The target is the anti-sigma factor antagonist from Tissierellia.

Target sequence: MELKVDLRREEETLFVDLQGDLDINSNKELKEKVNSAQGVKKIIINCENLSYVDSTGLGAFISIYKNIKEKGEGLVIRGLKPHIKKIFLITDLDKVFEIEE

Starting antibody Fv, numbered sequentially along each chain: VH: QVQLVQSGAEVKKPGSSVKVSCKASGGSLSNVQISWVRQAPGQGLEYLGWIIPDLDLAKYNEKFKGRVTITADKSTSTAYMELSSLRSEDTAVYYCARGRLPRSVLPELDYWGQGTMVTVSS VL: DVVMTQSPLSLPVTLGQPASISCRSSQSLLTFDGNTYLYWFQQRPGQSPRRLIYKVSNRDSGVPDRFSGSGSGTDFTLKISRVEAEDVGVYYCMQSSQVPATFGQGTKLEIK

This is the structural model for those sequences.
Amino acid sequence: MELKVDLRREEETLFVDLQGDLDINSNKELKEKVNSAQGVKKIIINCENLSYVDSTGLGAFISIYKNIKEKGEGLVIRGLKPHIKKIFLITDLDKVFEIEE
Amino acid sequence: QVQLVQSGAEVKKPGSSVKVSCKASGGSLSNVQISWVRQAPGQGLEYLGWIIPDLDLAKYNEKFKGRVTITADKSTSTAYMELSSLRSEDTAVYYCARGRLPRSVLPELDYWGQGTMVTVSS
Amino acid sequence: DVVMTQSPLSLPVTLGQPASISCRSSQSLLTFDGNTYLYWFQQRPGQSPRRLIYKVSNRDSGVPDRFSGSGSGTDFTLKISRVEAEDVGVYYCMQSSQVPATFGQGTKLEIK
């Protein structure tokens, strides 16, 4: 399923809604769209409709995190499905990212 | 054809460190997970940890906490395992092994390097 | 850590006869995603290990069809339907369902 990336901005906070598969075919688009946003100090990624993440998709989250942590308040990830959250737990990325329900 | 080619045998004294290399010959470290496993003479296999070079992300078996470091250099297509504070019981053949991404970050070990003998003796 | 227990540890077999190796885990290897991350490796004398079976029962490319894997939960089996001379070596099961990955003790297959 193709990845759909919807961006919405409120002041210095960027809201990102993901739907579909974050993988080798889609991770670059996500990185480019989010990392190119100017004046952003906080990013909130809604993963409620994210169906699949592989290692390249994890790379996109890491890239976004590294970019934003130098600028301000950081990255929040919301609504991970259990099977995707497991990947974060196995890699200890749940200790790096702020993960909300 | 992609191969994992490891550095040569090492003889070390107790208390020192060893760094074993694992080069992806004929390929790259993109889209792979590299695991490290050791085998003491006449004994079974013991898992040390892994790295996903694309993510610069490594995880270690807690048994070796503080003594093992796993790294990768994508520009040379080489992964490394360093074991510090060596003891005689660390005498073993050290293997690197690959897992294909991207389906899971759980180790798969679908093919292996030739092994590197590390001997720790006084 | 998950303890993987193999049986037998030594397995002398007559050429052409079947062989069976048991692997038991100290806890279930079924994950919430429905997969069981149980693997079998062969290590011939003087060689690196070679993966034979992934995820319980899937044969790797180039592995002879006389090798088969089965099992679920905590009990797993590797079978060789007709042992050949090149099958001599040590066989290991491994789990990666739980961190850290762990191996069984190994089963040494020998020709009588």

All structures and binding effects described here, however plausible, are computed rather than measured.

## Trial 1: VL V99→T

Does VL V99→T improve recognition of the target?

Result: No, predicted recognition worsens. VL V99, in CDR-L3, has no consistent target contact, and the threonine variant cannot be reliably placed on the target. Threonine is similar in shape but more polar; the contacts do not explain the loss. The starting design remains the current lead.

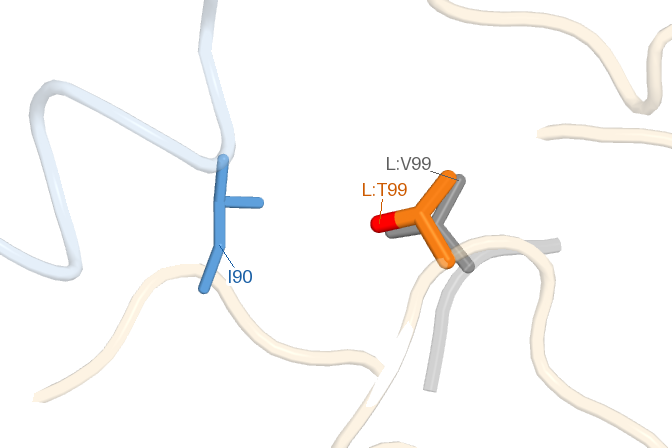
VL V99→T near target I90, with the old side chain gray, the new one orange and target residues blue. The close-ups each come from a single predicted structure, whose polar contacts are dashed; the text goes by what most predictions agree on, which may be fewer bonds.

## Trial 2: VH V105→I

Is binding better after VH V105→I, or not?

Result: Better, the prediction says. In CDR-H3, valine rests against target I90 and T91, whereas isoleucine meets target S55, L58 and I90. Its extra carbon probably helps it span the space between the helices bearing these residues. This variant becomes the current lead.

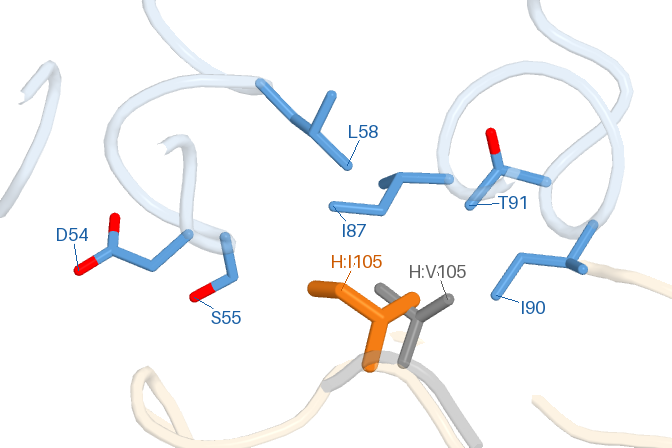
VH V105→I among target S55, L58, I87, I90 and T91.

## Trial 3: VL V99→T

If VL V99→T were adopted alongside VH I105, would it be worth keeping?

Result: No, predicted binding declines sharply. In the current lead, VL V99 lies against target I90, while the variant has no dependable binding arrangement. Replacing a methyl with a hydroxyl may suit this hydrophobic neighbour poorly. Valine stays.

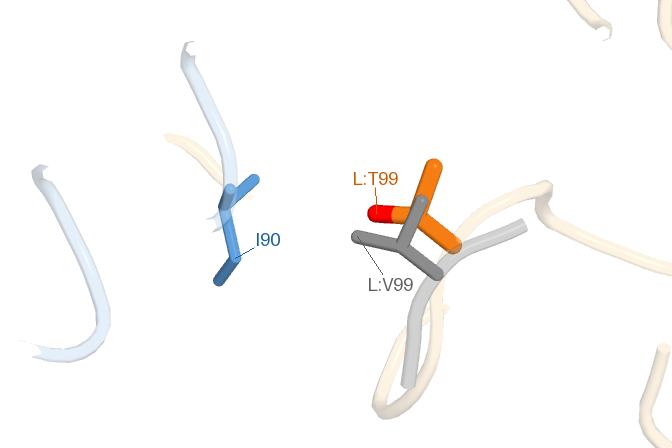
VL V99→T beside target I90.

## Trial 4: VH L101→S

Does VH L101→S confer improved recognition?

Result: No; predicted recognition is essentially unaffected. The CDR-H3 leucine touches target S55, but serine makes no lasting contact. VH P102 also leaves target D54, while VH R103 gains target I24 and D54, and VH L55 gains target L58. Gains and losses may cancel, and the current lead stands.

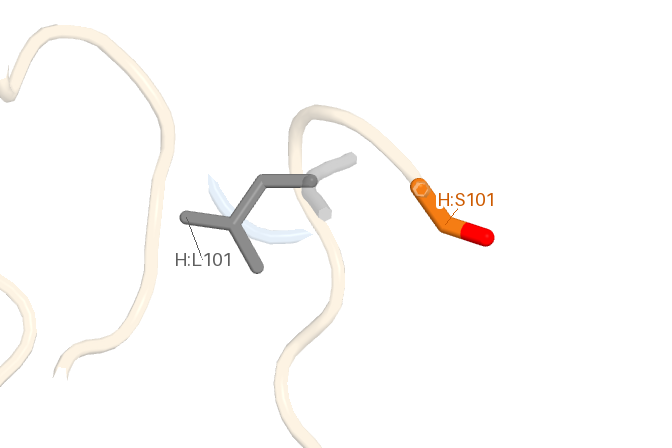
VH L101→S, with the old binder overlaid on the new pose and no target residue close enough to show.

## Trial 5: VL S97→N

Is binding better after VL S97→N, or not?

Result: Not better; predicted binding is about unchanged. This CDR-L3 serine hydrogen-bonds to target K86 through its backbone. Asparagine keeps that bond and adds one from its side chain, which may merely replace bonds to water. Serine stays.

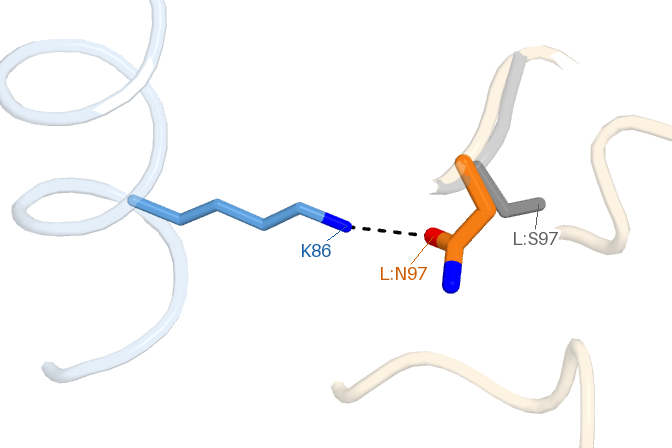
VL S97→N beside target K86.

## Trial 6: VL S97→I

Would VL S97→I be worth keeping for binding purposes?

Result: No, modelled binding falls steeply. Serine's backbone bonds to target K86, but the isoleucine variant's placement is too uncertain to assign contacts. Since asparagine is tolerated, the trouble may be isoleucine's hydrophobicity or its branching next to the backbone. The edit is dropped.

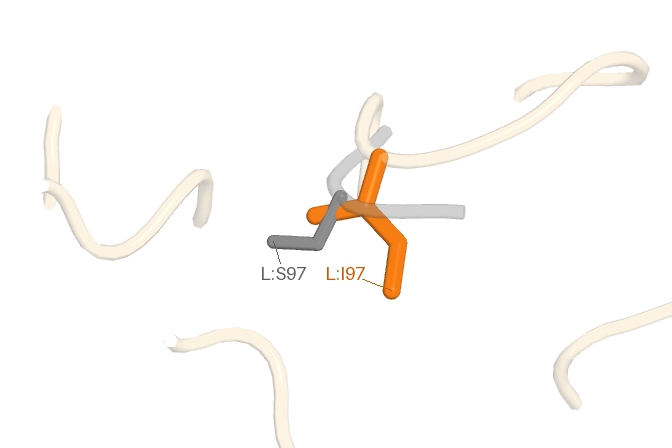
VL S97→I, with no target residue near enough to draw.

## Trial 7: VH L101→S and VL D33→Y

Do VH L101→S and VL D33→Y together improve recognition?

Result: Yes, predicted recognition improves. In CDR-L1, VL D33 has no stable target contact, whereas tyrosine nestles against target Y52, H83, I84 and I87 and hydrogen-bonds to the backbone of target V53. A ring tipped with a hydroxyl can serve both a largely nonpolar patch and an exposed backbone group.

The binder shifts, and the contact changes of trial 4 recur. VH I105 also leaves target I90, and VL F32 leaves target H83. Because VH L101→S alone makes little difference, the tyrosine probably supplies the gain. Both edits enter the current lead.

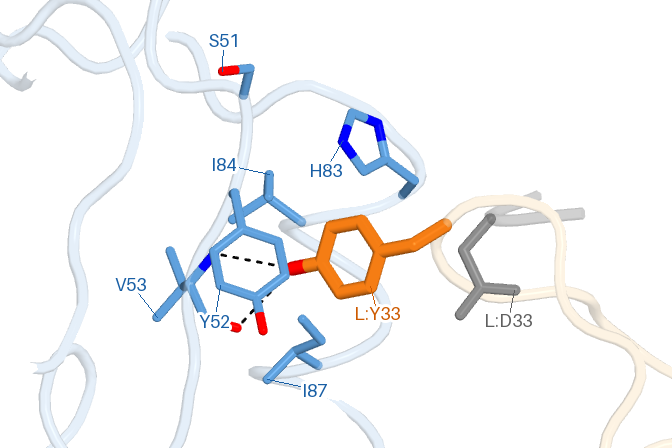
VL D33→Y among target Y52, V53, H83, I84 and I87.

## Trial 8: VL F32→W

Is binding better after VL F32→W, or not?

Result: It is predicted to be much worse. The CDR-L1 phenylalanine sits against target K86, I87 and I90; with tryptophan, no reliable complex emerges. The larger ring may not fit against this helix. Phenylalanine stays.

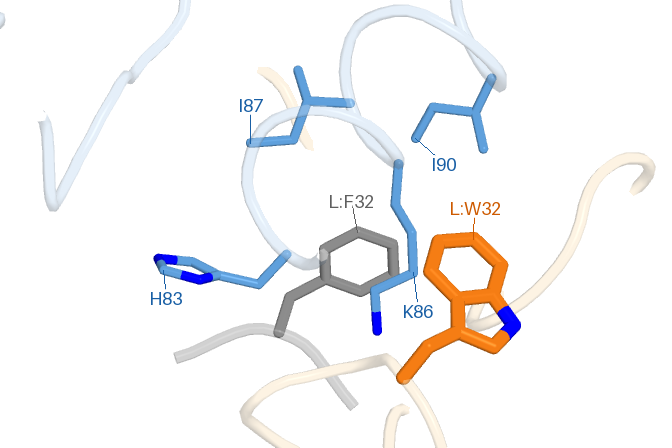
VL F32→W overlaid on the earlier design's pose, near target H83, K86, I87 and I90.

## Trial 9: VH R103→P

If VH R103→P were adopted, would it be worth keeping?

Result: Yes, computed binding improves with it. The CDR-H3 arginine touches target I24, D54 and T56, forming a salt bridge with D54. Proline gives these up, but preserves the backbone hydrogen bonds to target S55 and rests against that residue. Elsewhere, VH I52 gains target S55, VH I105 trades target D54 for T91, VH L106 loses target I90, and VL Y33 loses target I84.

Proline restricts the backbone and may hold the loop in a shape suited to those hydrogen bonds, outweighing the lost salt bridge. It joins the current lead.

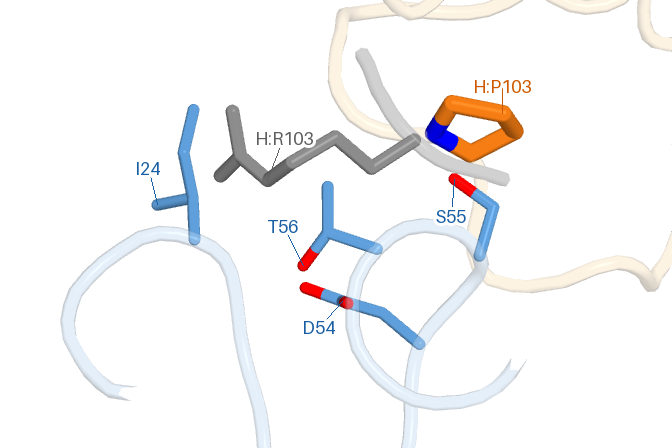
VH R103→P beside target I24, D54, S55 and T56.

## Trial 10: VL L30→D

Does VL L30→D confer improved recognition of the target?

Result: Yes, modelled recognition improves. The CDR-L1 leucine simply leans on target K86, whereas aspartate forms a salt bridge with it. Pairing with the lysine's positive charge is the likely benefit. The edit is carried forward.

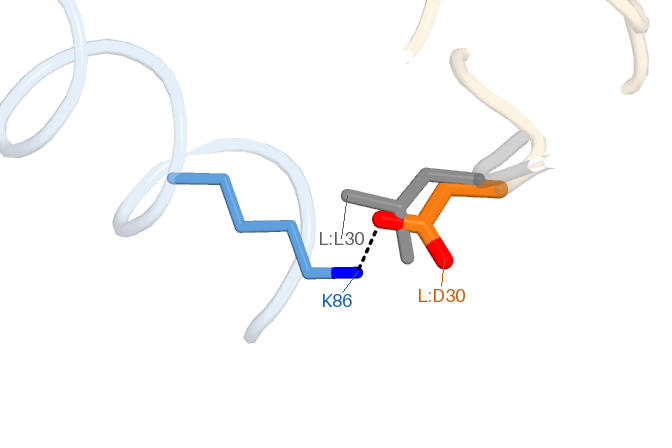
VL L30→D beside target K86.

## Trial 11: VL T31→D

Is binding better after VL T31→D, or not?

Result: No, it is predicted to be worse. Either residue only grazes target H83, but its CDR-L1 neighbours change. VL D30 loses its salt bridge to target K86, VL F32 loses contact with that lysine, and VL Y33 trades target Y52 for K81. These disturbances seem to outweigh a backbone hydrogen bond gained from VL S97 to target K86. Threonine stays.

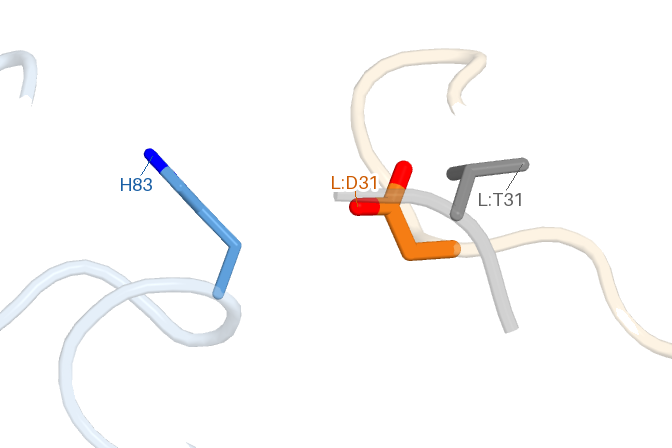
VL T31→D near target H83.

## Trial 12: VL Q98→D

Would VL Q98→D be worth keeping for binding purposes?

Result: Not especially; predicted binding barely changes. The CDR-L3 glutamine has no persistent target contact, while aspartate forms a salt bridge with target K86. That lysine already pairs with VL D30, so a second acid may add little. The current lead stands.

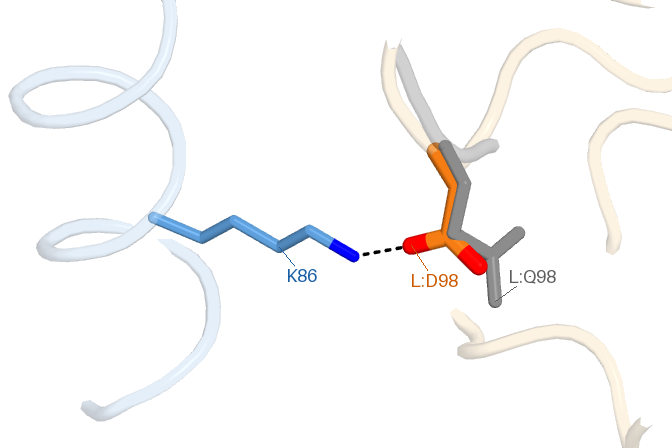
VL Q98→D beside target K86.

## Trial 13: VH L55→T

Does VH L55→T improve recognition of the target?

Result: No, computed recognition worsens greatly. The CDR-H2 leucine spans target S55, L58 and I62, of which threonine keeps only I62. The binder shifts, VH P103 loses a backbone hydrogen bond to target S55, and VH I105 leaves target T91. A shorter, more polar side chain probably covers this helix face poorly. Leucine stays.

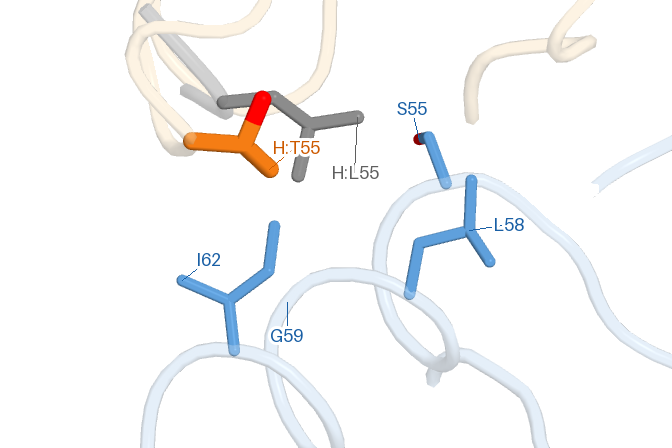
VH L55→T against target S55, L58, G59 and I62.

## Trial 14: VL D30→S and VL Y33→L

Is binding better after VL D30→S and VL Y33→L, or not?

Result: Far worse, by prediction. In the current lead, VL D30 pairs with target K86, and VL Y33 engages target Y52, V53, H83 and I87. The variant cannot be positioned with confidence. Serine lacks the charge and leucine lacks the ring and hydroxyl, so either edit or both could be responsible. Neither is kept.

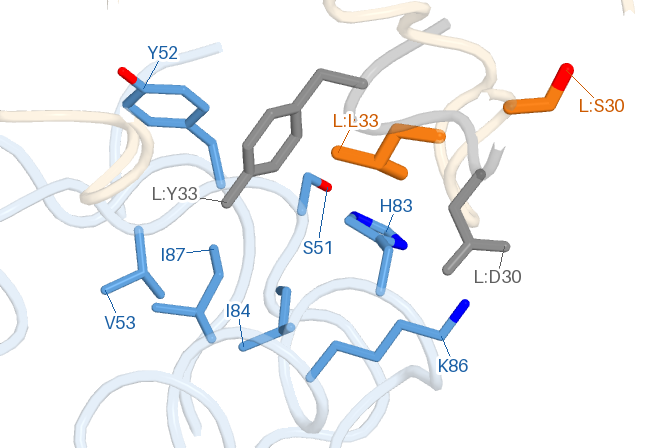
VL D30→S and Y33→L overlaid on the earlier design's pose, near target Y52, V53, H83, K86 and I87.

## Trial 15: VH L57→Y

If VH L57→Y were adopted, would it be worth keeping?

Result: No, binding is expected to decline severely. The CDR-H2 leucine touches target T91, and the tyrosine variant yields no trustworthy arrangement. The ring may be too bulky here, though there are no new contacts to confirm this. The edit is dropped.

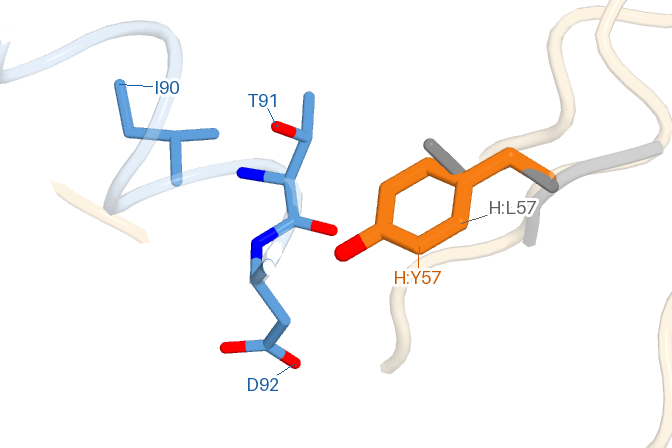
VH L57→Y overlaid on the earlier design's pose, near target I90, T91 and D92.

## Trial 16: VH L55→F and VL Y33→F

Do VH L55→F and VL Y33→F confer improved recognition?

Result: No, predicted recognition is far poorer, and the variant's position is uncertain. One edit puts a ring where VH L55 meets target S55, L58 and I62. The other removes the VL Y33 hydroxyl that bonds to the backbone of target V53. Their effects cannot be separated, and neither is kept.

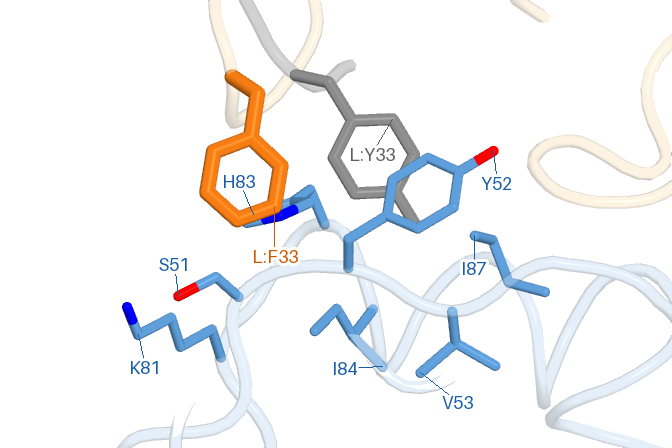
VL Y33→F overlaid on the earlier design's pose, near target Y52, V53, H83 and I87.

## Trial 17: VH L55→I

Is binding better after VH L55→I, or not?

Result: No, modelled binding is much worse. Leucine's fit against target S55, L58 and I62 gives way to a poorly defined complex. Isoleucine has the same size and similar hydrophobicity but branches closer to the backbone, suggesting that shape matters here. Leucine stays.

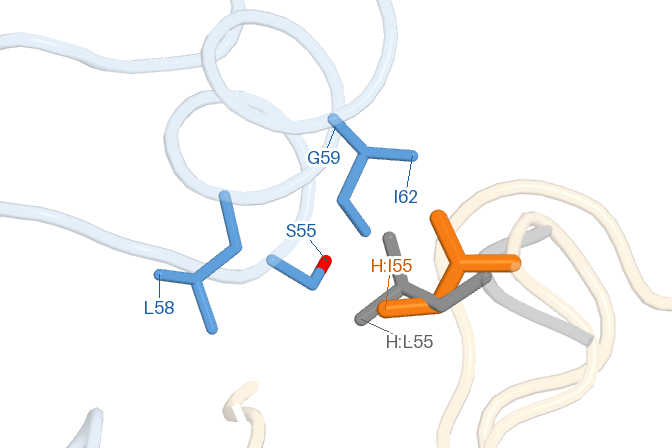
VH L55→I overlaid on the earlier design's pose, near target S55, L58, G59 and I62.

## Trial 18: VL F32→W and VL Y33→W

Would VL F32→W and VL Y33→W together be worth keeping?

Result: No, predicted binding drops sharply. In the current lead, VL F32 touches target H83 and K86, and VL Y33 engages target Y52, V53, H83 and I87. The variant has no reliable placement, perhaps through crowding. VL F32→W alone is damaging in trial 8, so the other edit's share is unknown. Neither is kept.

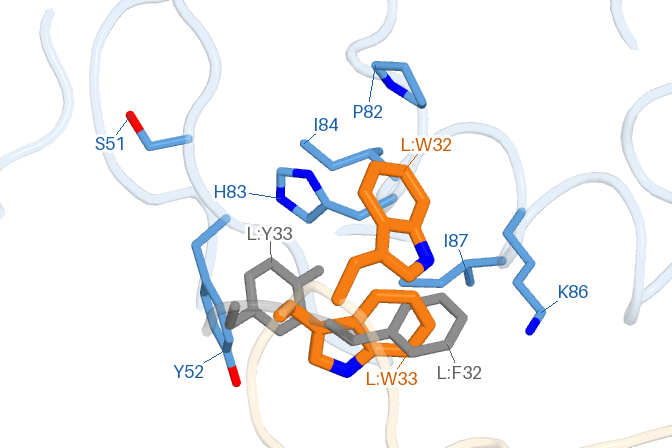
VL F32→W and Y33→W near target Y52, H83, I84, K86 and I87.

## What the target wants

The best design overall carries VH L101→S, R103→P and V105→I with VL L30→D and D33→Y. It is predicted to bind far better than the start, with a confidently modelled interface.

Final sequence: VH: QVQLVQSGAEVKKPGSSVKVSCKASGGSLSNVQISWVRQAPGQGLEYLGWIIPDLDLAKYNEKFKGRVTITADKSTSTAYMELSSLRSEDTAVYYCARGRSPPSILPELDYWGQGTMVTVSS VL: DVVMTQSPLSLPVTLGQPASISCRSSQSLDTFYGNTYLYWFQQRPGQSPRRLIYKVSNRDSGVPDRFSGSGSGTDFTLKISRVEAEDVGVYYCMQSSQVPATFGQGTKLEIK

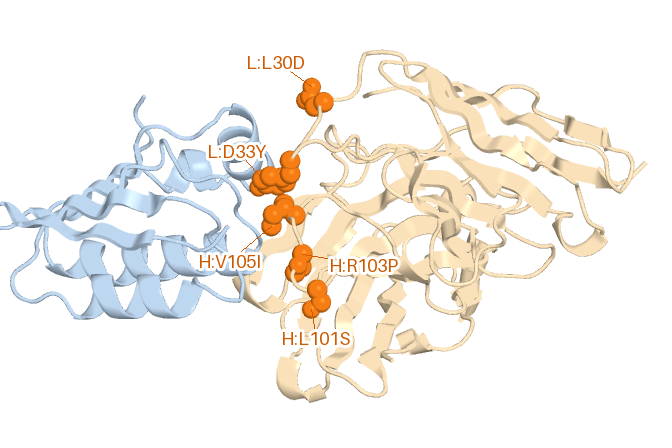
The whole final complex, with the target pale blue, the binder pale orange and side chains that differ from the start as orange spheres.

The predictions favor closely fitted hydrophobic side chains on the target's helices: leucine at VH 55 against target S55, L58 and I62, isoleucine at VH 105 reaching from target S55 and L58 to I87 and T91, and valine at VL 99 on target I90. VH W50 and L57 cover target T91, while VL F32 lies against target H83 and K86.

They also favor hydrogen bonds to the target's backbone, from tyrosine at VL 33 to target V53 and from the backbone of proline at VH 103 to target S55. Charges pair between VL D30 and target K86, and between VH K59, which no trial varies, and target D92.

The predictions disfavor larger rings at VL 32 and VH 57, threonine or isoleucine at VH 55, isoleucine at VL 97, threonine at VL 99 and aspartate at VL 31. Extra polar contacts to target K86 from CDR-L3 bring little predicted benefit.